Nanobody replacements at a HeH/LEM domain interface

The target is a HeH/LEM domain-containing protein from Bacillales, or possibly one domain of it: MLVEKDGKQIEVTDKAYRVYYQTIGFKPCEEQEPLDLFGLSAEELEEYKVPQLKAFLKQEGIEFDSNAKKEELIALITGEEQNAGE

The starting binder is a nanobody (VHH): EVQLVESGGGLVQAGGFLRLSCELRGSSFTNYFMAWFRQAPGKEREFVAGMASRPRYAEFVKGRFTISRDNAKSTVYLQMSSLKPEDTAIYFCARRRGLYNAREPEGIDYWGRGTQVTVSS

Co-folded model of the target and the binder:
Amino acid sequence: MLVEKDGKQIEVTDKAYRVYYQTIGFKPCEEQEPLDLFGLSAEELEEYKVPQLKAFLKQEGIEFDSNAKKEELIALITGEEQNAGE
Amino acid sequence: EVQLVESGGGLVQAGGFLRLSCELRGSSFTNYFMAWFRQAPGKEREFVAGMASRPRYAEFVKGRFTISRDNAKSTVYLQMSSLKPEDTAIYFCARRRGLYNAREPEGIDYWGRGTQVTVSS
Repeated sequence: MLVEKDGKQIEVTDKAYRVYYQTIGFKPCEEQEPLDLFGLSAEELEEYKVPQLKAFLKQEGIEFDSNAKKEELIALITGEEQNAGE
Repeated sequence: EVQLVESGGGLVQAGGFLRLSCELRGSSFTNYFMAWFRQAPGKEREFVAGMASRPRYAEFVKGRFTISRDNAKSTVYLQMSSLKPEDTAIYFCARRRGLYNAREPEGIDYWGRGTQVTVSS
């Protein structure tokens, strides 16, 4: 299983997580493992938090306004936006 | 006018190598998912490889192909190695805004004309 702390990811056994890494602050990467929101619909993306959406956009190299609303971040990920004009 | 211009196709022996190129003209390049699809006679168009920043591959690629991009040249590449006769197809360059349905032909914004790749046994 993958676990993370302070942006560092390591692969550990389920037992090692439970007996050691959990006690020192590591968390499962189930929601972030991998942090790969590729192919998700707008409806599915609503279940994620703004920091997660921004992190994914940065990983994919897609630019976004630091003040963007959740709705706008989701539209950038899916490509299904209301104002696609140039 | 947005245009995708493929090149690099041709005839090659099994086990051989080929590099496909696709230049995007008439649009910004860096913020789009760029992809390669292929279509063999009598079959549906299928995803081969694509990337915005991180490369993504169809299962049948199995490490034989490498996608890359050069933002300064607005060009995406497909380096093909260990080619097999079953890789024979027309290869299409594709552009997608965003990542939803980006592996599906229906989700693609623009298509190139395609370049023929033929792998002889």

The target site combines hydrophobic residues (Phe38, Leu40, Phe56, Ile62, Ile77) with acidic ones (Asp36, Glu60, Glu63, Glu80, Glu81), spread over helices and loops. The nanobody meets it with its binding loops, CDR1, CDR2 and CDR3. Numbering runs sequentially along each chain and follows no antibody scheme.

Every structure and binding change here is computed, with nothing measured in a lab. Each round makes replacements in the working design, meaning the best nanobody so far, and is judged against it.

What does p.Arg97Val + p.Tyr100Ile do to predicted affinity? It reduces it. In CDR3, Arg97 forms a salt bridge with target Glu81, while Tyr100 lies against target Leu40, Ser41, Thr78 and Glu80. The smaller, branched side chains plausibly give up both charge pairing and surface coverage, but the variant cannot be placed reliably on the target. The pair is dropped.

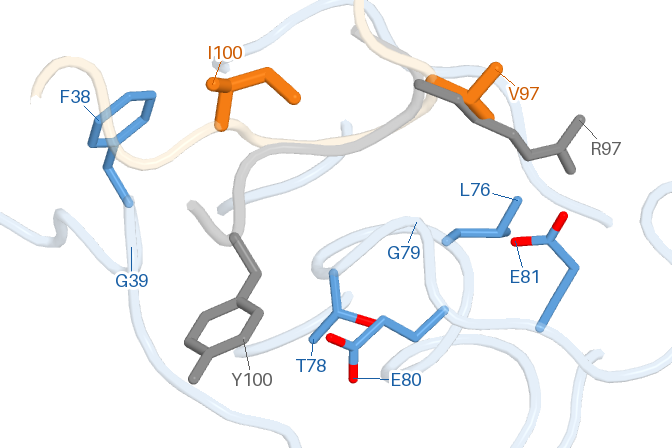
Close-up of p.Arg97Val + p.Tyr100Ile laid onto the earlier pose, with old side chains gray, new ones orange, and target residues including Thr78, Glu80 and Glu81 blue. Only one of the repeated predictions is pictured each time, with dashes for its possible hydrogen bonds; the text follows the consensus of the predictions, so the two can differ.

Is p.Ser53His predicted to raise, lower or preserve binding? It roughly preserves it. Ser53 in CDR2 rests on target Glu60, and their backbones share a hydrogen bond. Such a bond needs no particular side chain, which may explain the tolerance, although this variant's placement is uncertain. The working design is unchanged.

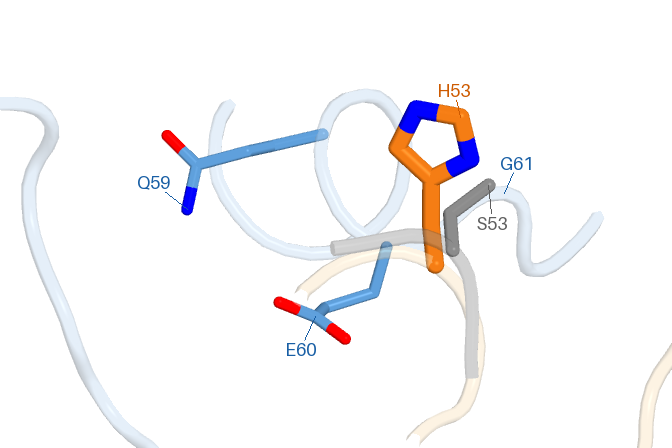
Close-up of p.Ser53His beside target Gln59, Glu60 and Gly61.

Keep or toss p.Thr30Gln + p.Ser53His? Either would do, since predicted binding is about the same. Thr30 in CDR1 grazes target Gly61, and glutamine brushes target Glu63 instead. His53 still leans on target Glu60, though without the backbone hydrogen bond. Neither replacement is carried forward from this round.

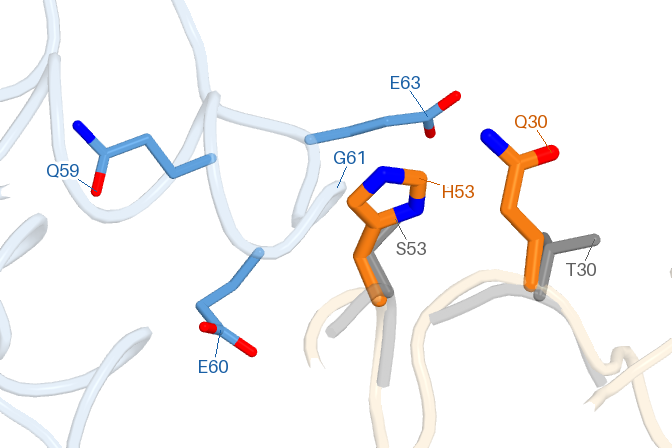
The p.Thr30Gln + p.Ser53His pair near target Gln59, Glu60, Gly61 and Glu63.

Does p.Thr30Gln alone outperform the working design? No, they are predicted to bind alike. The longer side chain trades a faint contact with target Gly61 for a hydrogen bond to target Glu63. A bond at the rim of an interface may earn little because water competes for it. Thr30 stays.

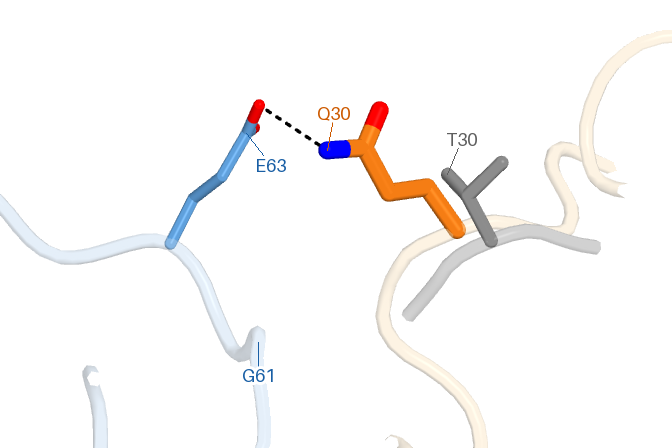
Close-up of p.Thr30Gln with target Gly61 and Glu63.

How does p.Phe33Leu + p.Ser53Thr affect modelled affinity? It reduces it. Phe33 in CDR1 sits against target Phe38, and Ser53 against target Glu60. Leucine removes an aromatic ring and threonine adds a branch beside a hydrogen-bonded backbone. Either could be responsible, and the variant has no dependable pose to consult. Both are discarded.

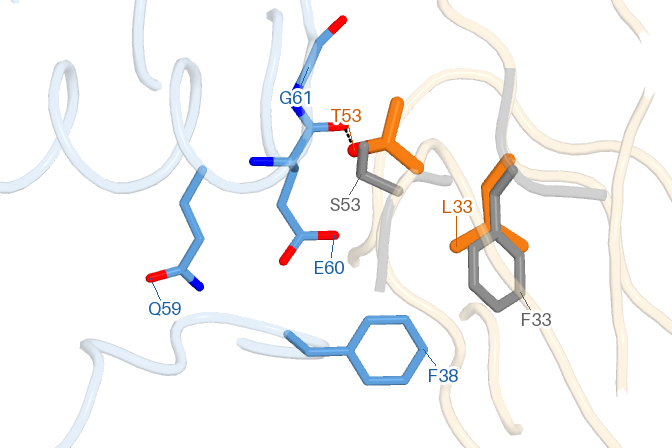
The p.Phe33Leu + p.Ser53Thr pair with target Phe38, Gln59, Glu60 and Gly61.

Does p.Thr30Ile raise, lower or preserve computed binding? It more or less preserves it. Isoleucine's contacts are unresolved, but Thr30 only skims target Gly61. With both glutamine and isoleucine tolerated, this position seems to contribute little. The working design keeps threonine.

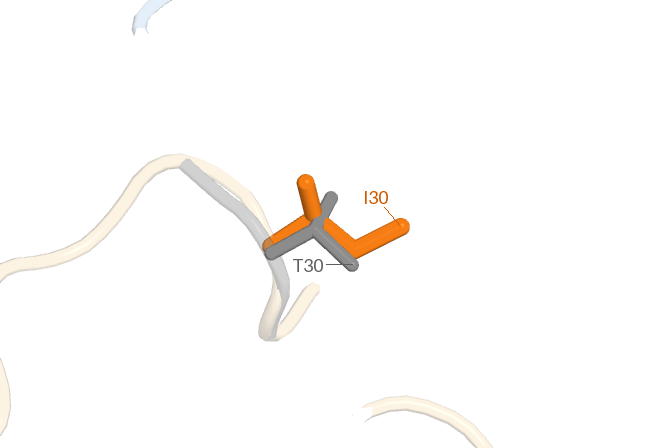
Close-up of p.Thr30Ile laid onto the earlier pose, with no target residue near enough to draw.

Is p.Arg56Val + p.Tyr100Lys one to keep or toss? Toss it, as predicted binding worsens. Arg56 in CDR2 forms salt bridges with target Asp36 and Glu60 and lies against target Phe38. Valine has neither the charge nor the reach for that job. Tyr100 loses its ring at the same time and no clear pose emerges, so the blame cannot be divided.

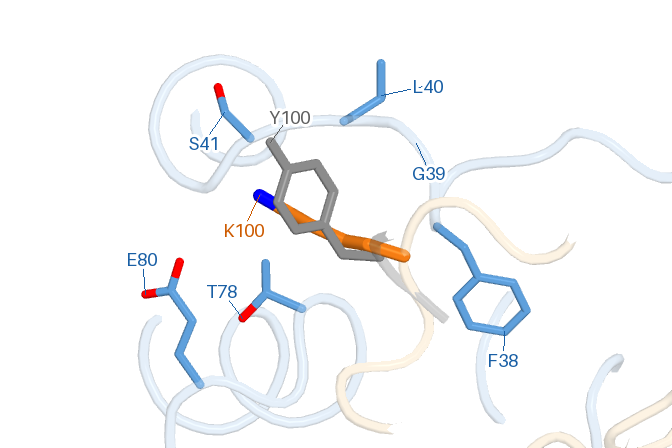
Close-up of p.Tyr100Lys near target Leu40, Ser41, Thr78 and Glu80.

Does p.Phe29Leu + p.Ser53His outperform the working design at binding? Yes, by a large predicted margin. His53 keeps serine's contact and backbone bond with target Glu60 and also reaches target Gln59. Position 29 in CDR1 has no lasting target contact before or after, yet nearby binder Asn31 now settles against target Glu63, hydrogen bonding to its side chain and backbone. Since histidine alone changed little, Leu29 may be helping by reshaping CDR1. Both replacements enter the working design.

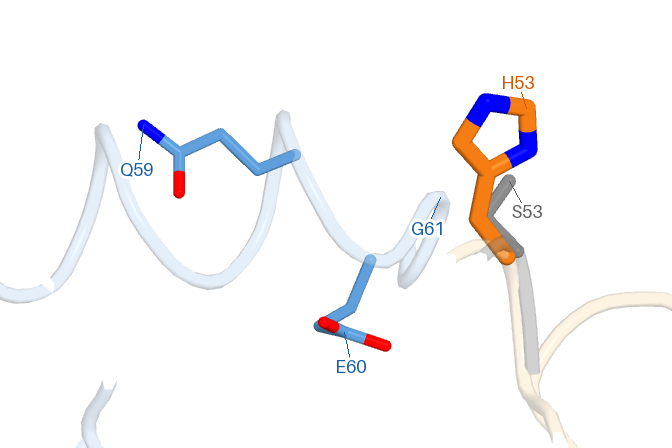
Close-up of p.Ser53His with target Gln59, Glu60 and Gly61.

What does p.Arg97Ala + p.Tyr100Arg do to expected affinity? It reduces it sharply. Arg97 now only brushes target Thr78 and Gly79, while Tyr100 covers target Leu40, Ser41 and Thr78. The variant's contacts cannot be trusted, and the old ones do not reveal which change hurts. Arg97 might support the shape of CDR3 even with little target contact. The pair is rejected.

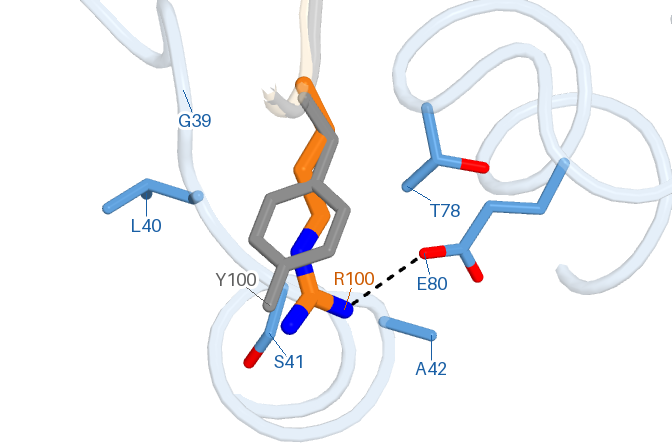
Close-up of p.Tyr100Arg near target Gly39, Leu40, Ser41 and Thr78.

Does the reversion p.His53Ser raise, lower or preserve predicted binding? It approximately preserves it. Serine gives up target Gln59 but retains the contact and backbone bond with target Glu60. This variant differs from the start only by Leu29, so that replacement appears to account for the earlier gain, presumably indirectly. The working design retains His53.

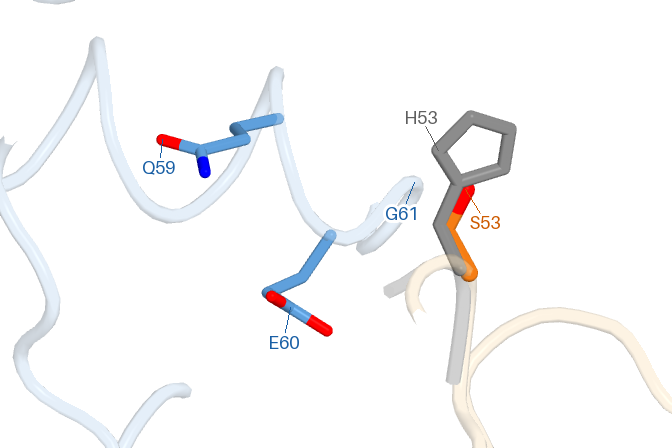
Close-up of p.His53Ser beside target Gln59, Glu60 and Gly61.

Keep or toss p.Arg103Gly + p.Ile108Met? Toss it, because modelled binding is far worse. Arg103 in CDR3 lies against target Phe38, whereas Ile108 makes no consistent target contact. Glycine removes that packing surface and may loosen the loop, while methionine could disturb the loop's internal support. No reliable pose is available to favor either explanation.

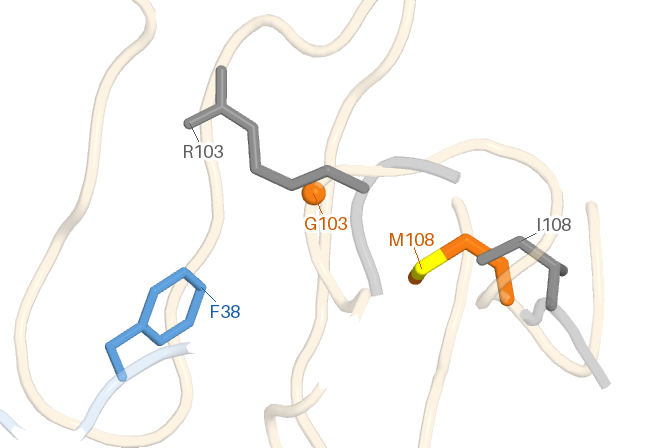
The p.Arg103Gly + p.Ile108Met pair with target Phe38.

Does p.Arg56Ser + p.Gly98Asn beat the working design? No, its predicted binding falls far short, and its placement is unclear. Serine cannot reproduce Arg56's salt bridges to target Asp36 and Glu60. Gly98 in CDR3 passes lightly along target Leu76 through Gly79, where there may be little room for a side chain. Either change could be costly, and neither is kept.

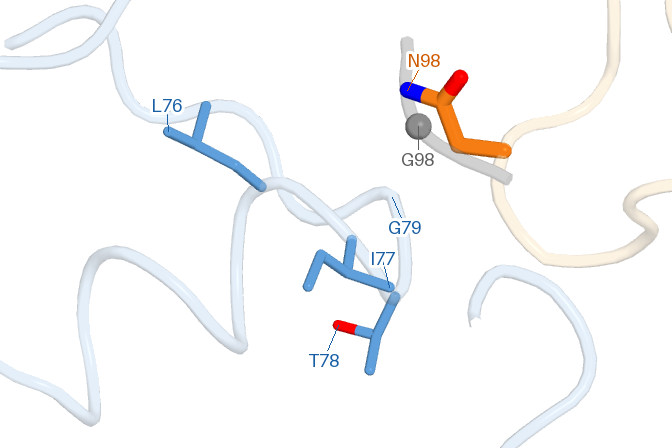
Close-up of p.Gly98Asn beside target Leu76, Ile77, Thr78 and Gly79.

What happens to computed affinity with p.Leu99Ile + p.Tyr100Met? It drops steeply. Leu99 in CDR3 nestles among target Phe38, Phe56, Glu60 and Ile62. Its backbone bonds to that of target Ile77, as Tyr100's does to that of target Thr78. Isoleucine branches closer to the backbone and might strain this pairing, while methionine lacks tyrosine's flat face. The new contacts are undetermined, and the pair is dropped.

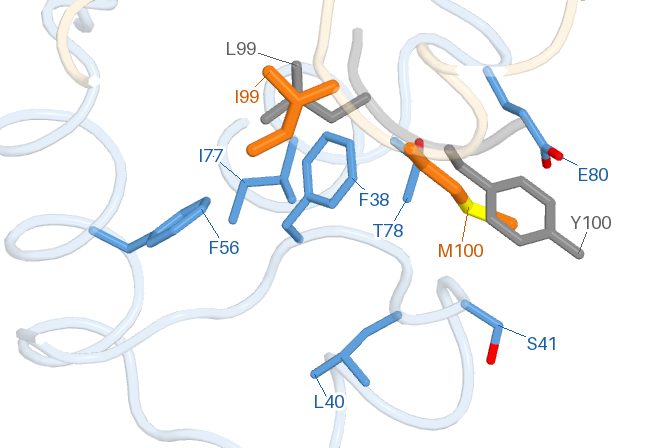
The p.Leu99Ile + p.Tyr100Met pair among target Phe38, Leu40, Phe56, Ile77 and Thr78.

Is p.Arg56Met + p.Gly98Lys expected to raise, lower or preserve binding? It lowers it greatly. Methionine has much of Arg56's length but no charge for target Asp36 and Glu60, and lysine adds bulk where Gly98 skirts the target. The variant finds no convincing pose and is set aside. Every replacement of Arg56 has accompanied a loss, though always alongside another change.

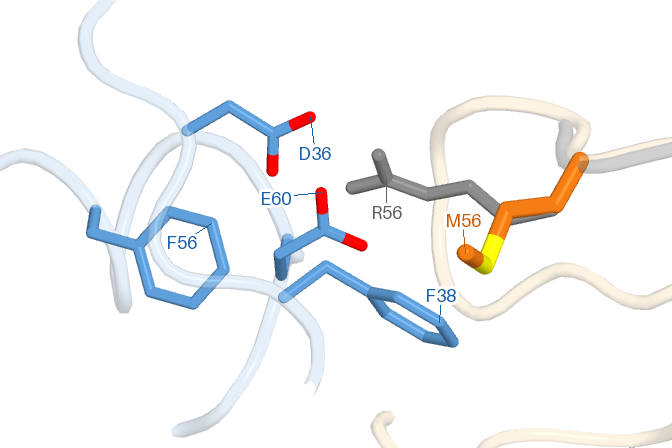
Close-up of p.Arg56Met laid onto the earlier pose, with target Asp36, Phe38, Phe56 and Glu60.

Should p.Leu99Gly be kept or tossed? Toss it, as predicted binding is much worse. Glycine removes the side chain lodged among target Phe38, Phe56, Glu60 and Ile62. The resulting pose is uncertain, but this single replacement shows that the position matters, probably because it fills a largely hydrophobic pocket. Added loop flexibility may also contribute.

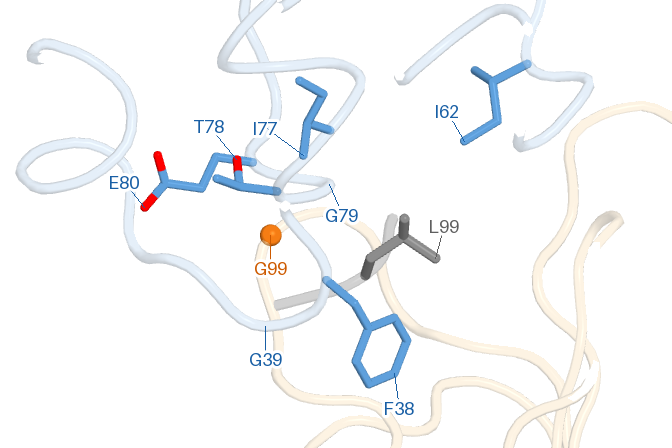
Close-up of p.Leu99Gly laid onto the earlier pose, near target Phe38, Ile62 and Ile77.

Does p.Asn31Tyr + p.Arg103Ile outperform the working design? No, it is predicted to bind far less well. Tyr31 still touches and hydrogen bonds to target Glu63, but loses asparagine's bond to that residue's backbone. Ile103 meets target Phe38 as arginine did. These modest contact changes do not fully explain so large a drop, though removing a positive charge near an acidic target may play a part. Both replacements are discarded.

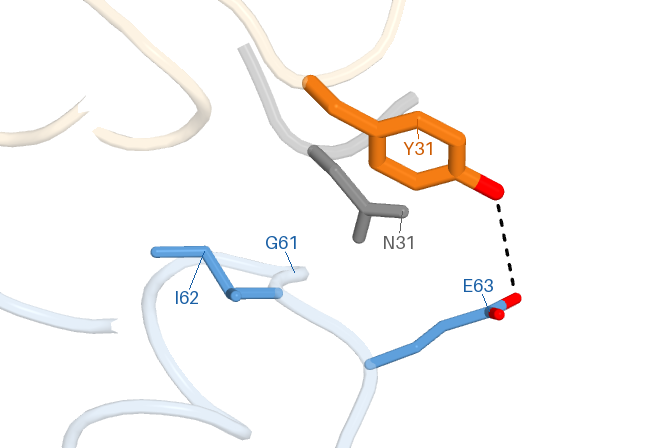
Close-up of p.Asn31Tyr with target Gly61, Ile62 and Glu63.

What does p.Leu99Phe do to predicted affinity? It raises it. Phenylalanine keeps leucine's contacts with target Phe38, Phe56, Glu60 and Ile62 and also presses against target Ile77. Its backbone now bonds to target Thr78 as well as Ile77. In CDR2, His53's bond to the backbone of target Glu60 gives way to bonds from the backbones of binder His53 and Arg54 to that glutamate. The larger ring probably fills the pocket more completely, and Phe99 joins the working design.

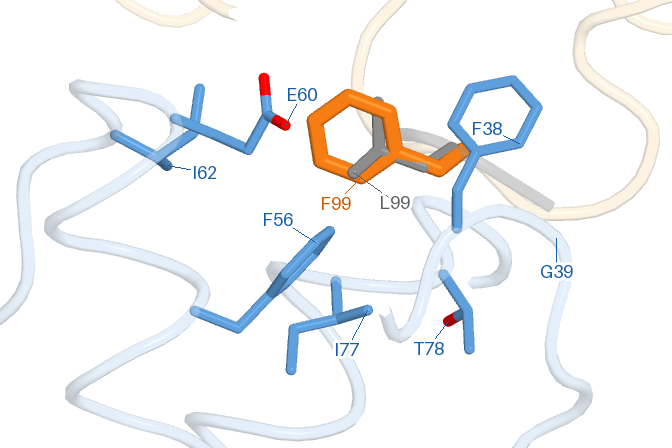
Close-up of p.Leu99Phe among target Phe38, Phe56, Glu60, Ile62 and Ile77.

Does p.Arg96Lys + p.Tyr100Arg raise, lower or preserve modelled binding? It raises it. In CDR3, Lys96 loses arginine's hydrogen bond to the backbone of target Thr78 and only grazes that residue. Arg100 gives up tyrosine's contacts with target Leu40 and Glu80, keeps those with target Ser41 and Thr78, including the backbone pairing, and adds a hydrogen bond to the backbone of target Gly39.

The new bond and extra positive charge may suit this acidic target, but neither replacement is tested alone. Arg100 also appeared in an earlier loss, beside Ala97 and Leu99, so its surroundings or that partner replacement probably matter. Lys96 and Arg100 are both carried forward.

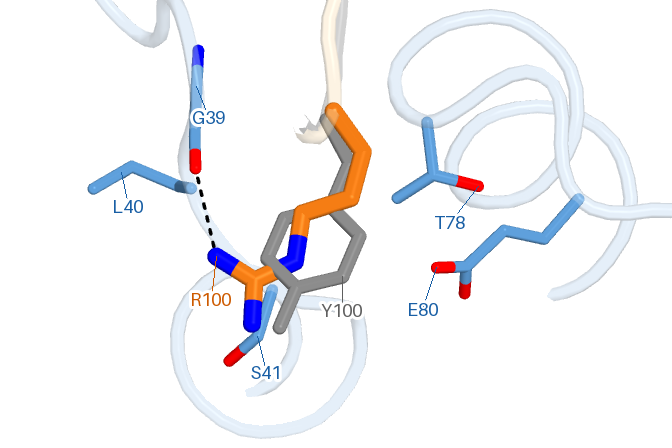
Close-up of p.Tyr100Arg with target Gly39, Leu40, Ser41, Thr78 and Glu80.

Keep or toss p.Arg54Tyr + p.Phe99Ile? Toss it, since computed binding worsens greatly. Arg54 in CDR2 forms salt bridges with target Asp36 and Glu60 and hydrogen bonds to target Gln59 and the backbone of target Leu35. Tyrosine cannot supply the charge, and isoleucine probably fills less of Phe99's pocket. The variant has no trustworthy placement, and either change could drive the loss.

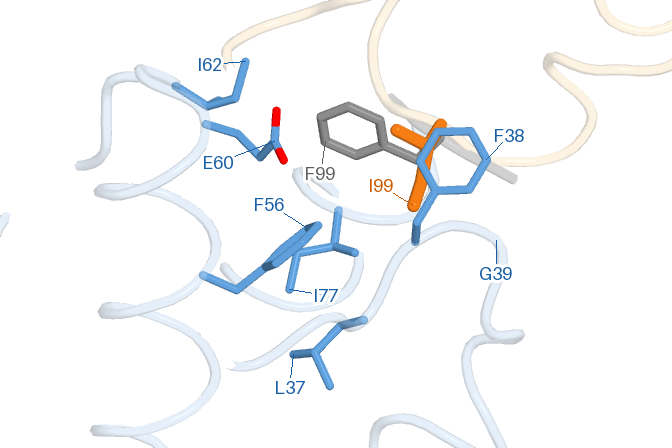
Close-up of p.Phe99Ile laid onto the earlier pose, among target Phe38, Phe56, Ile62 and Ile77.

The best design overall carries p.Phe29Leu + p.Ser53His + p.Arg96Lys + p.Leu99Phe + p.Tyr100Arg. It is predicted to bind far better than the start, and its interface is modelled with confidence. Its sequence is: EVQLVESGGGLVQAGGFLRLSCELRGSSLTNYFMAWFRQAPGKEREFVAGMAHRPRYAEFVKGRFTISRDNAKSTVYLQMSSLKPEDTAIYFCARKRGFRNAREPEGIDYWGRGTQVTVSS

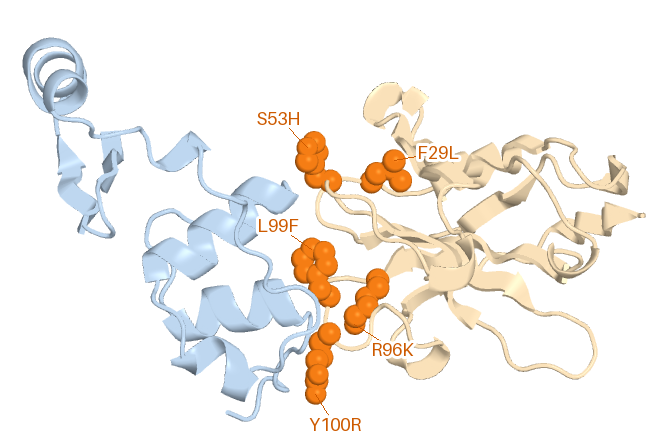
The whole final complex, with the target pale blue, the binder pale orange and the side chains that differ from the start as orange spheres.

For this target, the predictions favor a large hydrophobic side chain at binder position 99, seated among target Phe38, Phe56, Ile62 and Ile77. Phenylalanine does better than leucine, and glycine far worse. Around it, the CDR3 backbone pairs with target Ile77 and Thr78, while binder Phe33, Arg56, Ala102 and Arg103 gather around target Phe38. The favored designs also answer target Asp36 and Glu60 with arginines at binder positions 54 and 56.

In the binder's CDR1, the predictions prefer leucine at 29, perhaps because it lets Asn31 engage target Glu63. In CDR3, they prefer Arg100 together with Lys96, with Arg97 retained. Binder position 30 tolerates the side chains tried, and serine and histidine serve about equally at 53.

The clearest thing to avoid is removing the side chain at binder position 99. The predictions also discourage isoleucine there, a side chain at Gly98, replacing Asn31 or Phe33, and losing the arginines at 54, 56, 97 or 103, although those warnings all rest on paired replacements.